# Side-chain substitutions in a minibinder against RNA 2',3'-cyclic phosphodiesterase

The target was RNA 2',3'-cyclic phosphodiesterase from Alphaproteobacteria.

Target sequence: MHRLFVGLRPPPAIRDALMDIQQGIENARWQDDEQLHLTLRFCGEMSAERADDLALALQRIDAVPFTLTLAGSGHFERKGMPSAVWVGAQPSEPLLRLHRQVEHACRSAGLEAEARKFVPHVTTARLNRSSGPAASWLAANATLEMPPWDVEHFTLFESHLSPEGSRYEEILRISLR

Starting minibinder sequence: KIEIYQNGNLIKIIFEDDDGDKAYVSKSKEKFANFRQLIKEFGAEVTIYADEDAEELKEILEQ

In silico complex, binder last:
């Protein structure tokens, strides 16, 4: 079984900028350079045969390169407890269109419709009950805007668990044109 | 459910799903218009709490 997701890997300059703001929350699990990504669709665990079908469906996506801007801060709460802090991606029409194309490809490969609504972001830290307050970090980054991120490809990733957290392997990189 | 809070130039958008899990988004007012389509696609009732100009935010969402 393979644990897969489709996402965007920030270019080096954007990753450096994301690393530069990773302080100010005690006991936060800050994401390292290799972990930074924007998820377009989480695909879950699947057989190698289903993964091949998914890869073929994704390769048929025909989307135009576009510029993505990371701006502002945010966080998720689950059952009233903060679980992650992140930098938001502006939900431009090309980004939302790519998301819909990826969702459609996943459906055509036999995946169920994604129940979660799309809130585009790049997670910078995972939080737990031992983490300190995030309010200062969120306020400090609420109006940030990073340099333009030229999106020229998207990637099918495989997720692997390790003692240090999730590790991501690029399975297939698909160019936009 | 979507709640939007405005305090001066800062906009906070709260997305709540059917399970009660939430996503909190902070943006400058200048960048709020970028969320119009995402909010429409979310398809939930929108409530706006503003200290100044709720009508401006409503107009942006209707465009």
């Amino acid at each position: 079984m393979h644990r897969l997701f489709v996402g965007l890997r920030p270019p080096p300059a954007i990753r450096d900028a994301l690393m530069d703001i990773q302080q100010g929350i005690e006991n936060a699990r800050w994401q390292d350079d290799e972990q930074l990504h924007l998820t377009l669709r989480f695909c879950g665990e699947m057989s190698a045969e289903r993964a091949d079908d998914l890869a073929l469906a994704l390769q048929r996506i025909d989307a135009v390169p576009f510029t993505l801007t990371l701006a502002g801060s945010g966080h998720f709460e689950r059952k009233g407890m903060p679980s992650a802090v992140w930098v938001g991606a502006q939900p431009s029409e090309p980004l939302l269109r790519l998301h819909r194309q990826v969702e459609h490809a996943c459906r055509s490969a036999g995946l169920e419709a994604e129940a979660r609504k799309f809130v585009p972001h790049v997670t910078t830290a995972r939080l737990n009950r031992s983490s300190g307050p995030a309010a200062s970090w969120l306020a400090a980054n609420a109006t940030l805007e990073m340099p333009p991120w030229d999106v020229e490809h998207f990637t099918l990733f495989e997720s692997h668990l390790s003692p240090e957290g999730s590790r991501y392997e690029e399975i297939l990189r698909i160019s936009l044109r | 459910k979507i709640e939007i809070y405005q305090n001066g130039n800062l906009i906070k958008i709260i997305f709540e799903d059917d399970d009660g899990d939430k996503a909190y988004v902070s943006k400058s007012k200048e960048k709020f218009a970028n969320f119009r389509q995402l909010i429409k696609e979310f398809g939930a009732e929108v409530t706006i709490y503003a200290d100044e100009d709720a009508e401006e935010l409503k107009e942006i969402l209707e465009q």

All structures and binding outcomes described here were computational predictions, not measurements.

## The pairing strand and the adjoining helix

Round 1 gave the binder glutamate in place of Asp21 and histidine in place of Asn34. Asp21, on the third strand, had touched target Arg78 and hydrogen-bonded to the Lys79 backbone, while Asn34, on the first helix, had hydrogen-bonded to target Gln90. The variant ranked far worse than the starting design, which remained the incumbent. It could not be placed reliably on the target, so contacts offered no explanation.

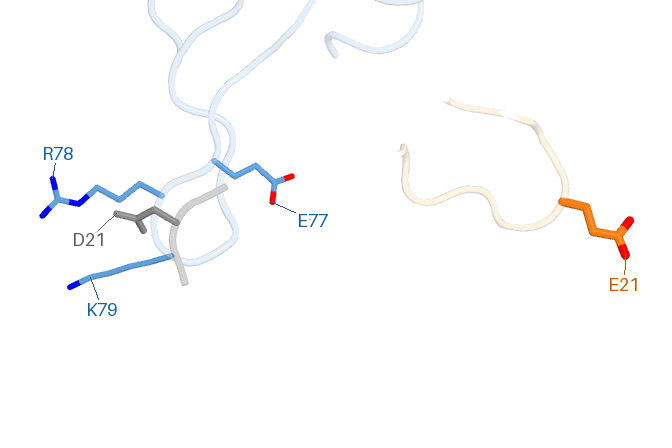
Glutamate in place of Asp21, overlaid on the earlier pose, with the old side chain gray, the new one orange and target Glu77, Arg78 and Lys79 blue. Here and below, any dashes link polar atoms that lie close in one sampled model; the text goes by what most predictions agree on, which may be fewer bonds.

Round 2 introduced lysine in place of Ser28 and tyrosine in place of Phe35, which had rested against target Thr143 and Pro91, respectively. The pair ranked better and became the incumbent. Both contacts persisted, and binder Leu10 now met target Ala142. The larger side chains may have covered this surface more fully, although neither was tested alone.

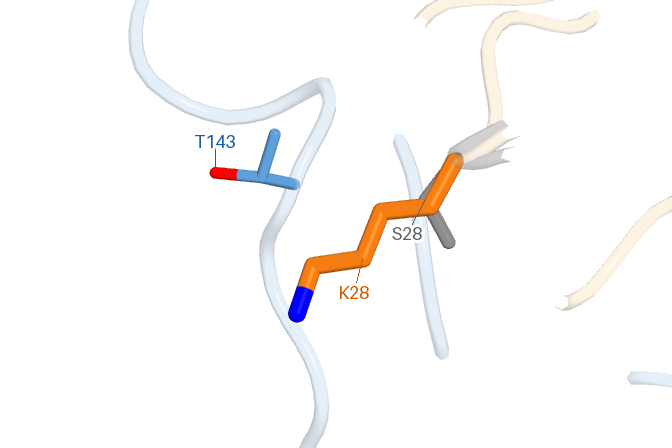
Lysine in place of Ser28, beside target Thr143.

In round 3, asparagine stood in place of both Lys22 and Gln37. Lys22 had paired backbone to backbone with target Glu77, and Gln37 had touched target Leu96. The change was predicted to be strongly deleterious, and no dependable binding mode emerged. Asparagine is a poor strand former and may have unsettled the pairing.

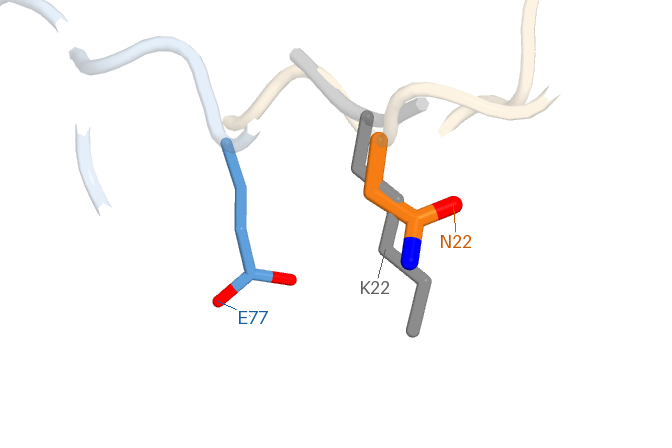
Asparagine in place of Lys22, overlaid on the earlier pose near target Glu77.

Round 4 tested methionine in place of Ala23 and leucine in place of Tyr24. Ala23 had nestled against target Phe76 and Val119. Tyr24 had lain across target His75 and Glu77, pairing with the backbone of the first and hydrogen-bonding to the second. This design ranked far worse. Met23 additionally reached target Trp86 and His121, while Leu24 lost the bond to Glu77. Added contacts thus did not ensure a better fit, possibly because methionine crowded the paired strands.

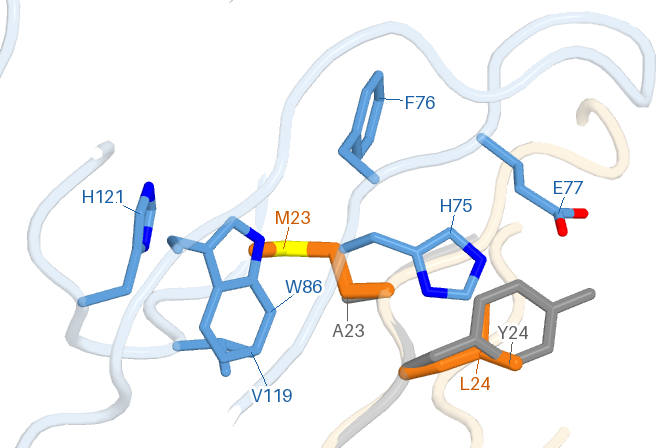
Methionine in place of Ala23 and leucine in place of Tyr24, with target His75, Phe76, Glu77, Trp86, Val119 and His121.

Round 5 put isoleucine in place of both Lys22, the backbone partner of target Glu77, and Val25, which had contacted target Trp86. The result ranked far below the incumbent and lacked a reliable pose. Because isoleucine generally suits strands, crowding near Trp86 or loss of the lysine's charge seemed likelier causes than backbone preference.

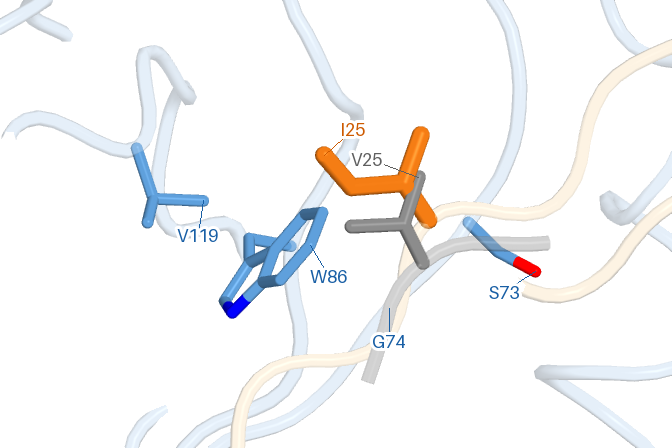
Isoleucine in place of Val25, among target Ser73, Gly74, Trp86 and Val119.

## An outlying loop and the pairing strand

Round 6 examined proline in place of Glu45, a binder loop residue with no lasting target contact. The substitution was predicted to be neutral and was not kept. Proline also stayed clear of the target, and the loop apparently tolerated its rigidity.

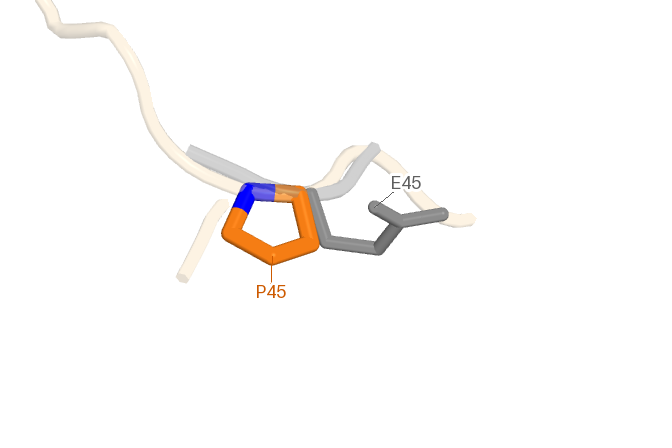
Proline in place of Glu45, with no target residue near enough to be drawn.

Round 7 combined leucine in place of Asp21 with alanine in place of Lys22. In the incumbent, Asp21 had formed a salt bridge with target Arg78 and a hydrogen bond to the Lys79 backbone, next to the pairing of Lys22 with target Glu77. The variant ranked far worse, and its position on the target was uncertain. Leucine could supply neither of aspartate's polar interactions, which may have loosened this end of the strand.

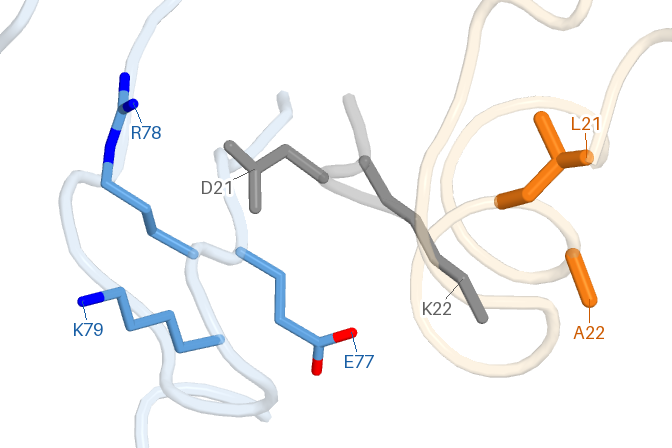
Leucine in place of Asp21 and alanine in place of Lys22, overlaid on the earlier pose beside target Glu77, Arg78 and Lys79.

Round 8 tried isoleucine in place of Tyr24, which had covered target His75 and hydrogen-bonded to Glu77. Predicted to be beneficial, this substitution was carried into a new incumbent. Ile24 kept the backbone pairing with His75 and touched both target residues, but gave up the bond to Glu77. Its β-branched side chain plausibly stabilized the strand. Since that bond was dispensable, round 4 more likely reflected the methionine or leucine's different shape.

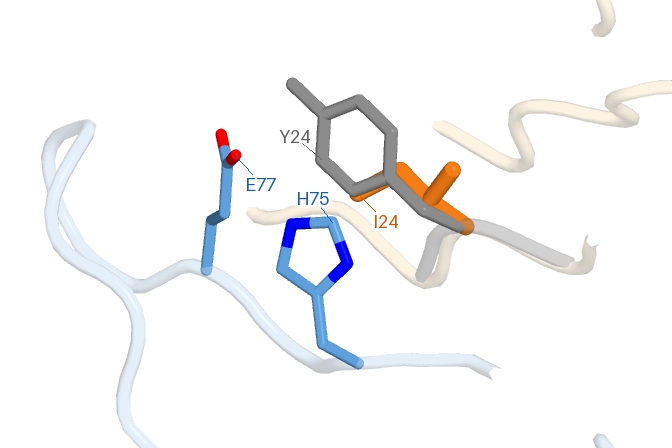
Isoleucine in place of Tyr24, against target His75 and Glu77.

## The end of the first helix and the neighbouring strand

Round 9 brought tyrosine in place of Ala23 and glutamine in place of Glu41. The alanine had faced target Phe76 and Val119, and the glutamate had formed a salt bridge with target Arg100. The design ranked worse. Tyr23 added contact with target Trp86, but Gln41 only grazed target Leu96 and Arg100, and binder Asp21 lost its bond to target Lys79. Either the missing salt bridge or a strand displaced by the bulky ring could have been responsible.

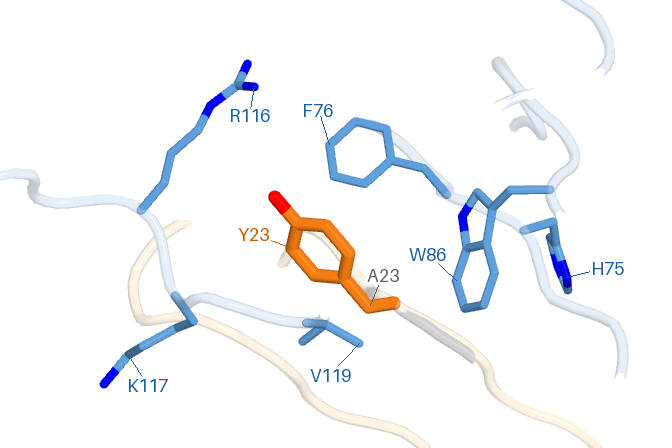
Tyrosine in place of Ala23, with target residues including Phe76, Trp86 and Val119.

In round 10, the binder carried arginine in place of Lys22, which had paired with target Glu77, and asparagine in place of Phe42, which had leaned on target Lys117. The prediction was strongly deleterious, with no trustworthy pose. Arginine preserved the charge, so loss of the aromatic ring was a plausible cause, though not an isolated one.

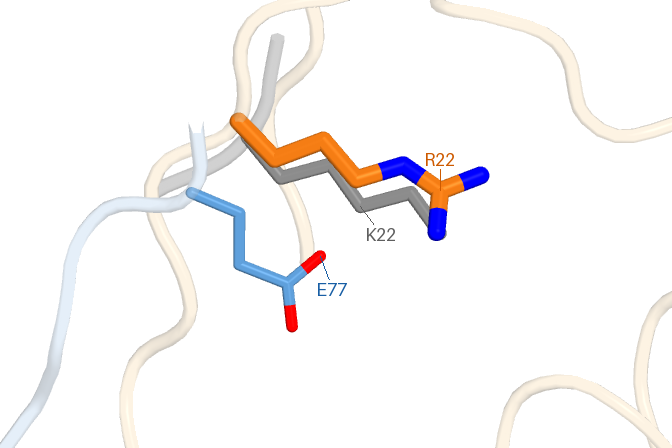
Arginine in place of Lys22, near target Glu77.

Round 11 set asparagine in place of Tyr35 and proline in place of Phe42, the binder's contacts with target Pro91 and Lys117, respectively. It ranked far worse and yielded no well-defined complex. Removing both rings probably stripped packing surface from the helix, which proline may also have distorted.

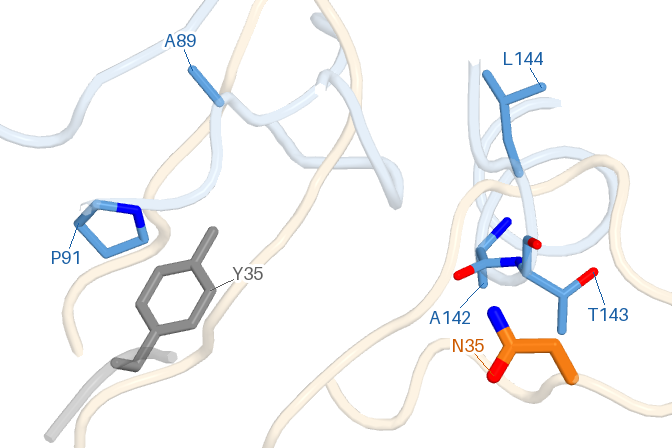
Asparagine in place of Tyr35, overlaid on the earlier pose near target Ala89, Pro91, Ala142, Thr143 and Leu144.

Round 12 paired phenylalanine in place of Lys27 with tyrosine in place of Phe42. Lys27 had hydrogen-bonded to the backbone of target Ala71, and Phe42 had lain against target Lys117. The variant ranked far better and took over as the incumbent. Tyr42 kept the packing and added a hydrogen bond to Lys117 involving the backbone, whereas Phe27 only brushed target Gly72 and Ala142. Target Gln90 also gained contacts with binder Lys31 and Tyr35, including a hydrogen bond to the latter. A better-seated helix may have explained the gain, but the credit could not be divided between the substitutions.

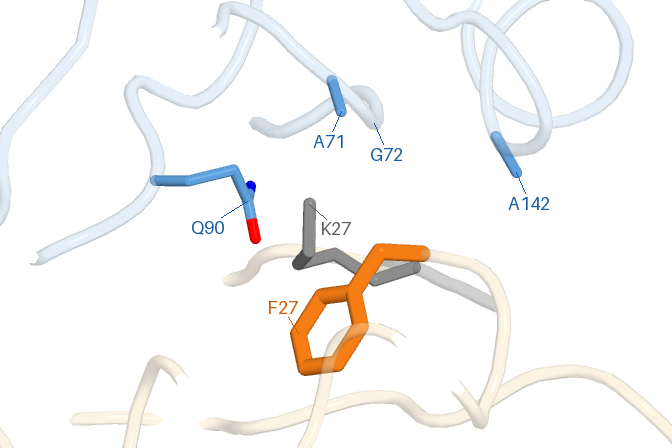
Phenylalanine in place of Lys27, with target Ala71, Gly72, Gln90 and Ala142.

## The second helix and the surface around target Gln90

Round 13 put alanine in place of Glu59, on the binder's second helix and without steady target contact. The ranking was essentially unchanged, and the incumbent stayed. Alanine likewise did not engage the target, consistent with a position outside the interface.

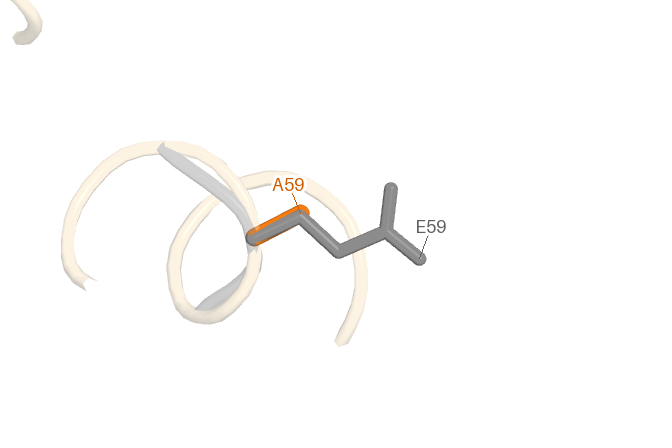
Alanine in place of Glu59, with no target residue within drawing range.

Round 14 introduced threonine in place of Ser26 and aspartate in place of Lys31. Ser26 had paired with the backbone of target Ser73, while Lys31 had touched target Gln90 and formed a salt bridge with Glu145. Together they were predicted to be neutral and were not retained. Thr26 kept the pairing and reached target Ala142. Asp31 sat near the like-charged Glu145 but hydrogen-bonded to Gln90, which binder Tyr35 released. A new salt bridge from binder Lys28 to Glu145 may have offset the charge reversal.

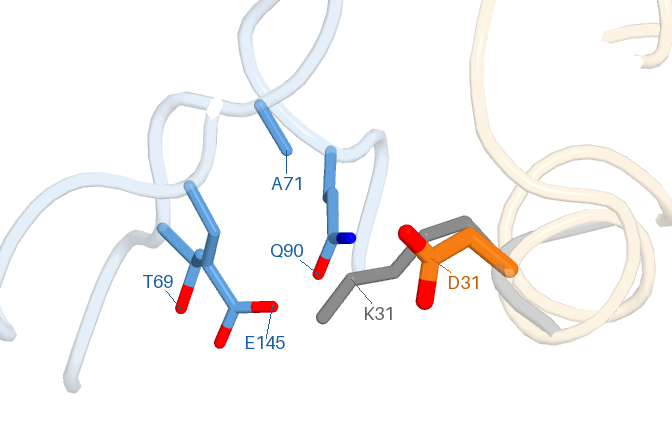
Aspartate in place of Lys31, with target Thr69, Ala71, Gln90 and Glu145.

Round 15 tested glutamate in place of Tyr35 and arginine in place of Tyr42. The first tyrosine had engaged target Gln90 and Pro91, and the second target Lys117. This combination ranked worse. The new residues still touched Pro91 and Lys117, but both hydrogen bonds disappeared. Despite small gains elsewhere, binder Phe15 and Leu38 lost contact with target Val119 and Pro120, respectively. The rings may therefore have supported neighbouring packing, and arginine's charge probably suited Lys117 poorly.

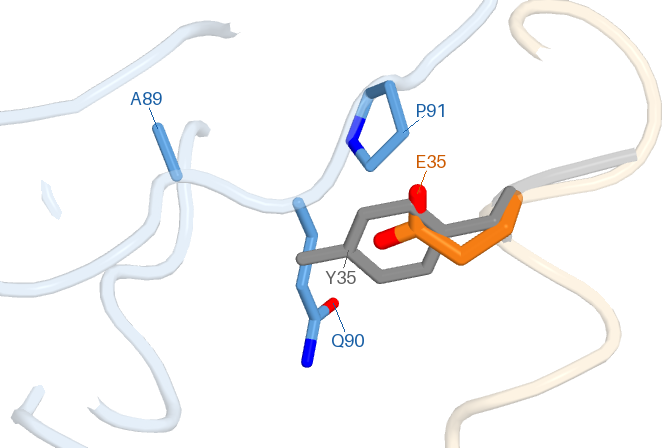
Glutamate in place of Tyr35, beside target Ala89, Gln90 and Pro91.

Round 16 isolated threonine in place of Ser26, the backbone partner of target Ser73. It ranked about level with the incumbent and was not adopted. The pairing persisted, and the added contact with target Ala142 apparently mattered little. This suggested that Asp31 had also been roughly neutral in round 14.

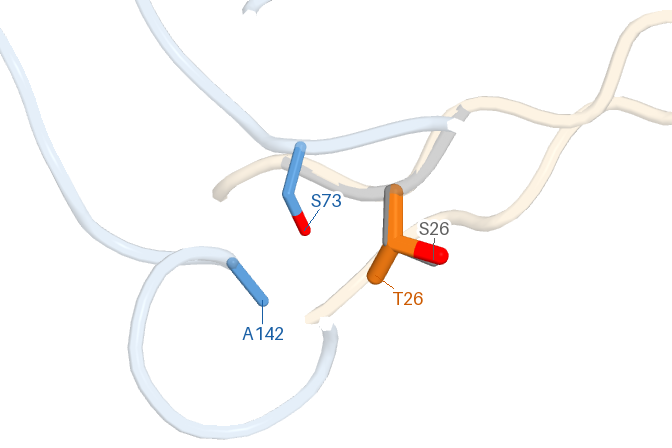
Threonine in place of Ser26, with target Ser73 and Ala142.

Round 17 combined lysine in place of Phe27 with leucine in place of Lys31. Phe27 had only skimmed target Gly72 and Ala142, whereas Lys31 had engaged target Gln90 and Glu145. The pair was predicted to be deleterious. Lys27 recovered its bond to target Ala71, Leu31 touched Glu145 without a salt bridge, and binder Tyr35 lost its hold on Gln90. Similar losses had been tolerated in round 14, so the cause may have been the absence of a replacement salt bridge, or a role of Phe27 that its sparse contacts did not reveal.

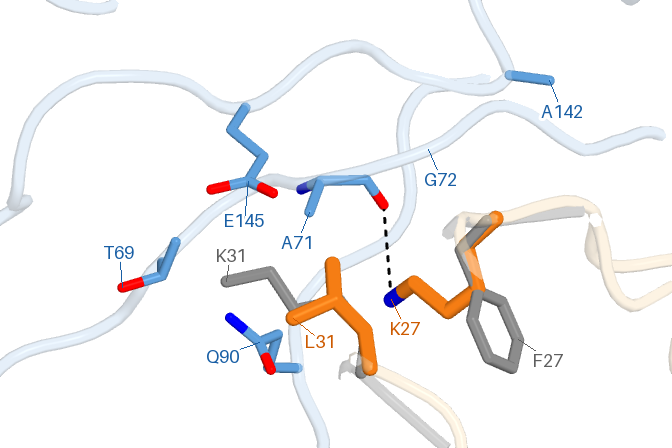
Lysine in place of Phe27 and leucine in place of Lys31, with target residues including Ala71, Gln90, Ala142 and Glu145.

## The interface as a whole

The best design came from round 12 and ranked far better than the start, with a confidently predicted interface. It carried Ile24, Phe27, Lys28, Tyr35 and Tyr42.

Final sequence: KIEIYQNGNLIKIIFEDDDGDKAIVSFKKEKFANYRQLIKEYGAEVTIYADEDAEELKEILEQ

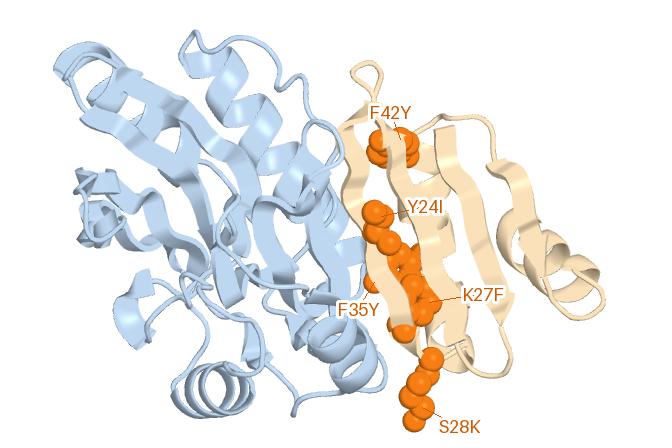
The final complex, with the target pale blue, the binder pale orange and side chains that differ from the start as orange spheres.

The predictions favored a binder strand whose positions 22, 24 and 26 paired with the backbones of target Glu77, His75 and Ser73. Along it, they favored aspartate at 21 for target Arg78, Lys79 and Arg116, a small residue at 23 against target Phe76 and Val119, and valine at 25 against target Trp86. Isoleucine at 24 was the only improvement traced to a single substitution, while serine and threonine both suited 26.

On the binder's first helix, the preferred design had tyrosines offering both packing and hydrogen bonds, at 35 for target Gln90 and Pro91 and at 42 for target Lys117. These arrived with Lys28 and Phe27, respectively, which may have shared the credit. Binder Leu38 supplied nonpolar contact with target Pro91 and Pro120, and binder Glu41 complemented target Arg100.

The predictions disfavored designs with bulk at binder position 23, nonaromatic residues at 35 and 42, or replacements of Asp21 or Lys22, although each of these cautions rested on paired substitutions. Substitutions away from the interface made no appreciable difference.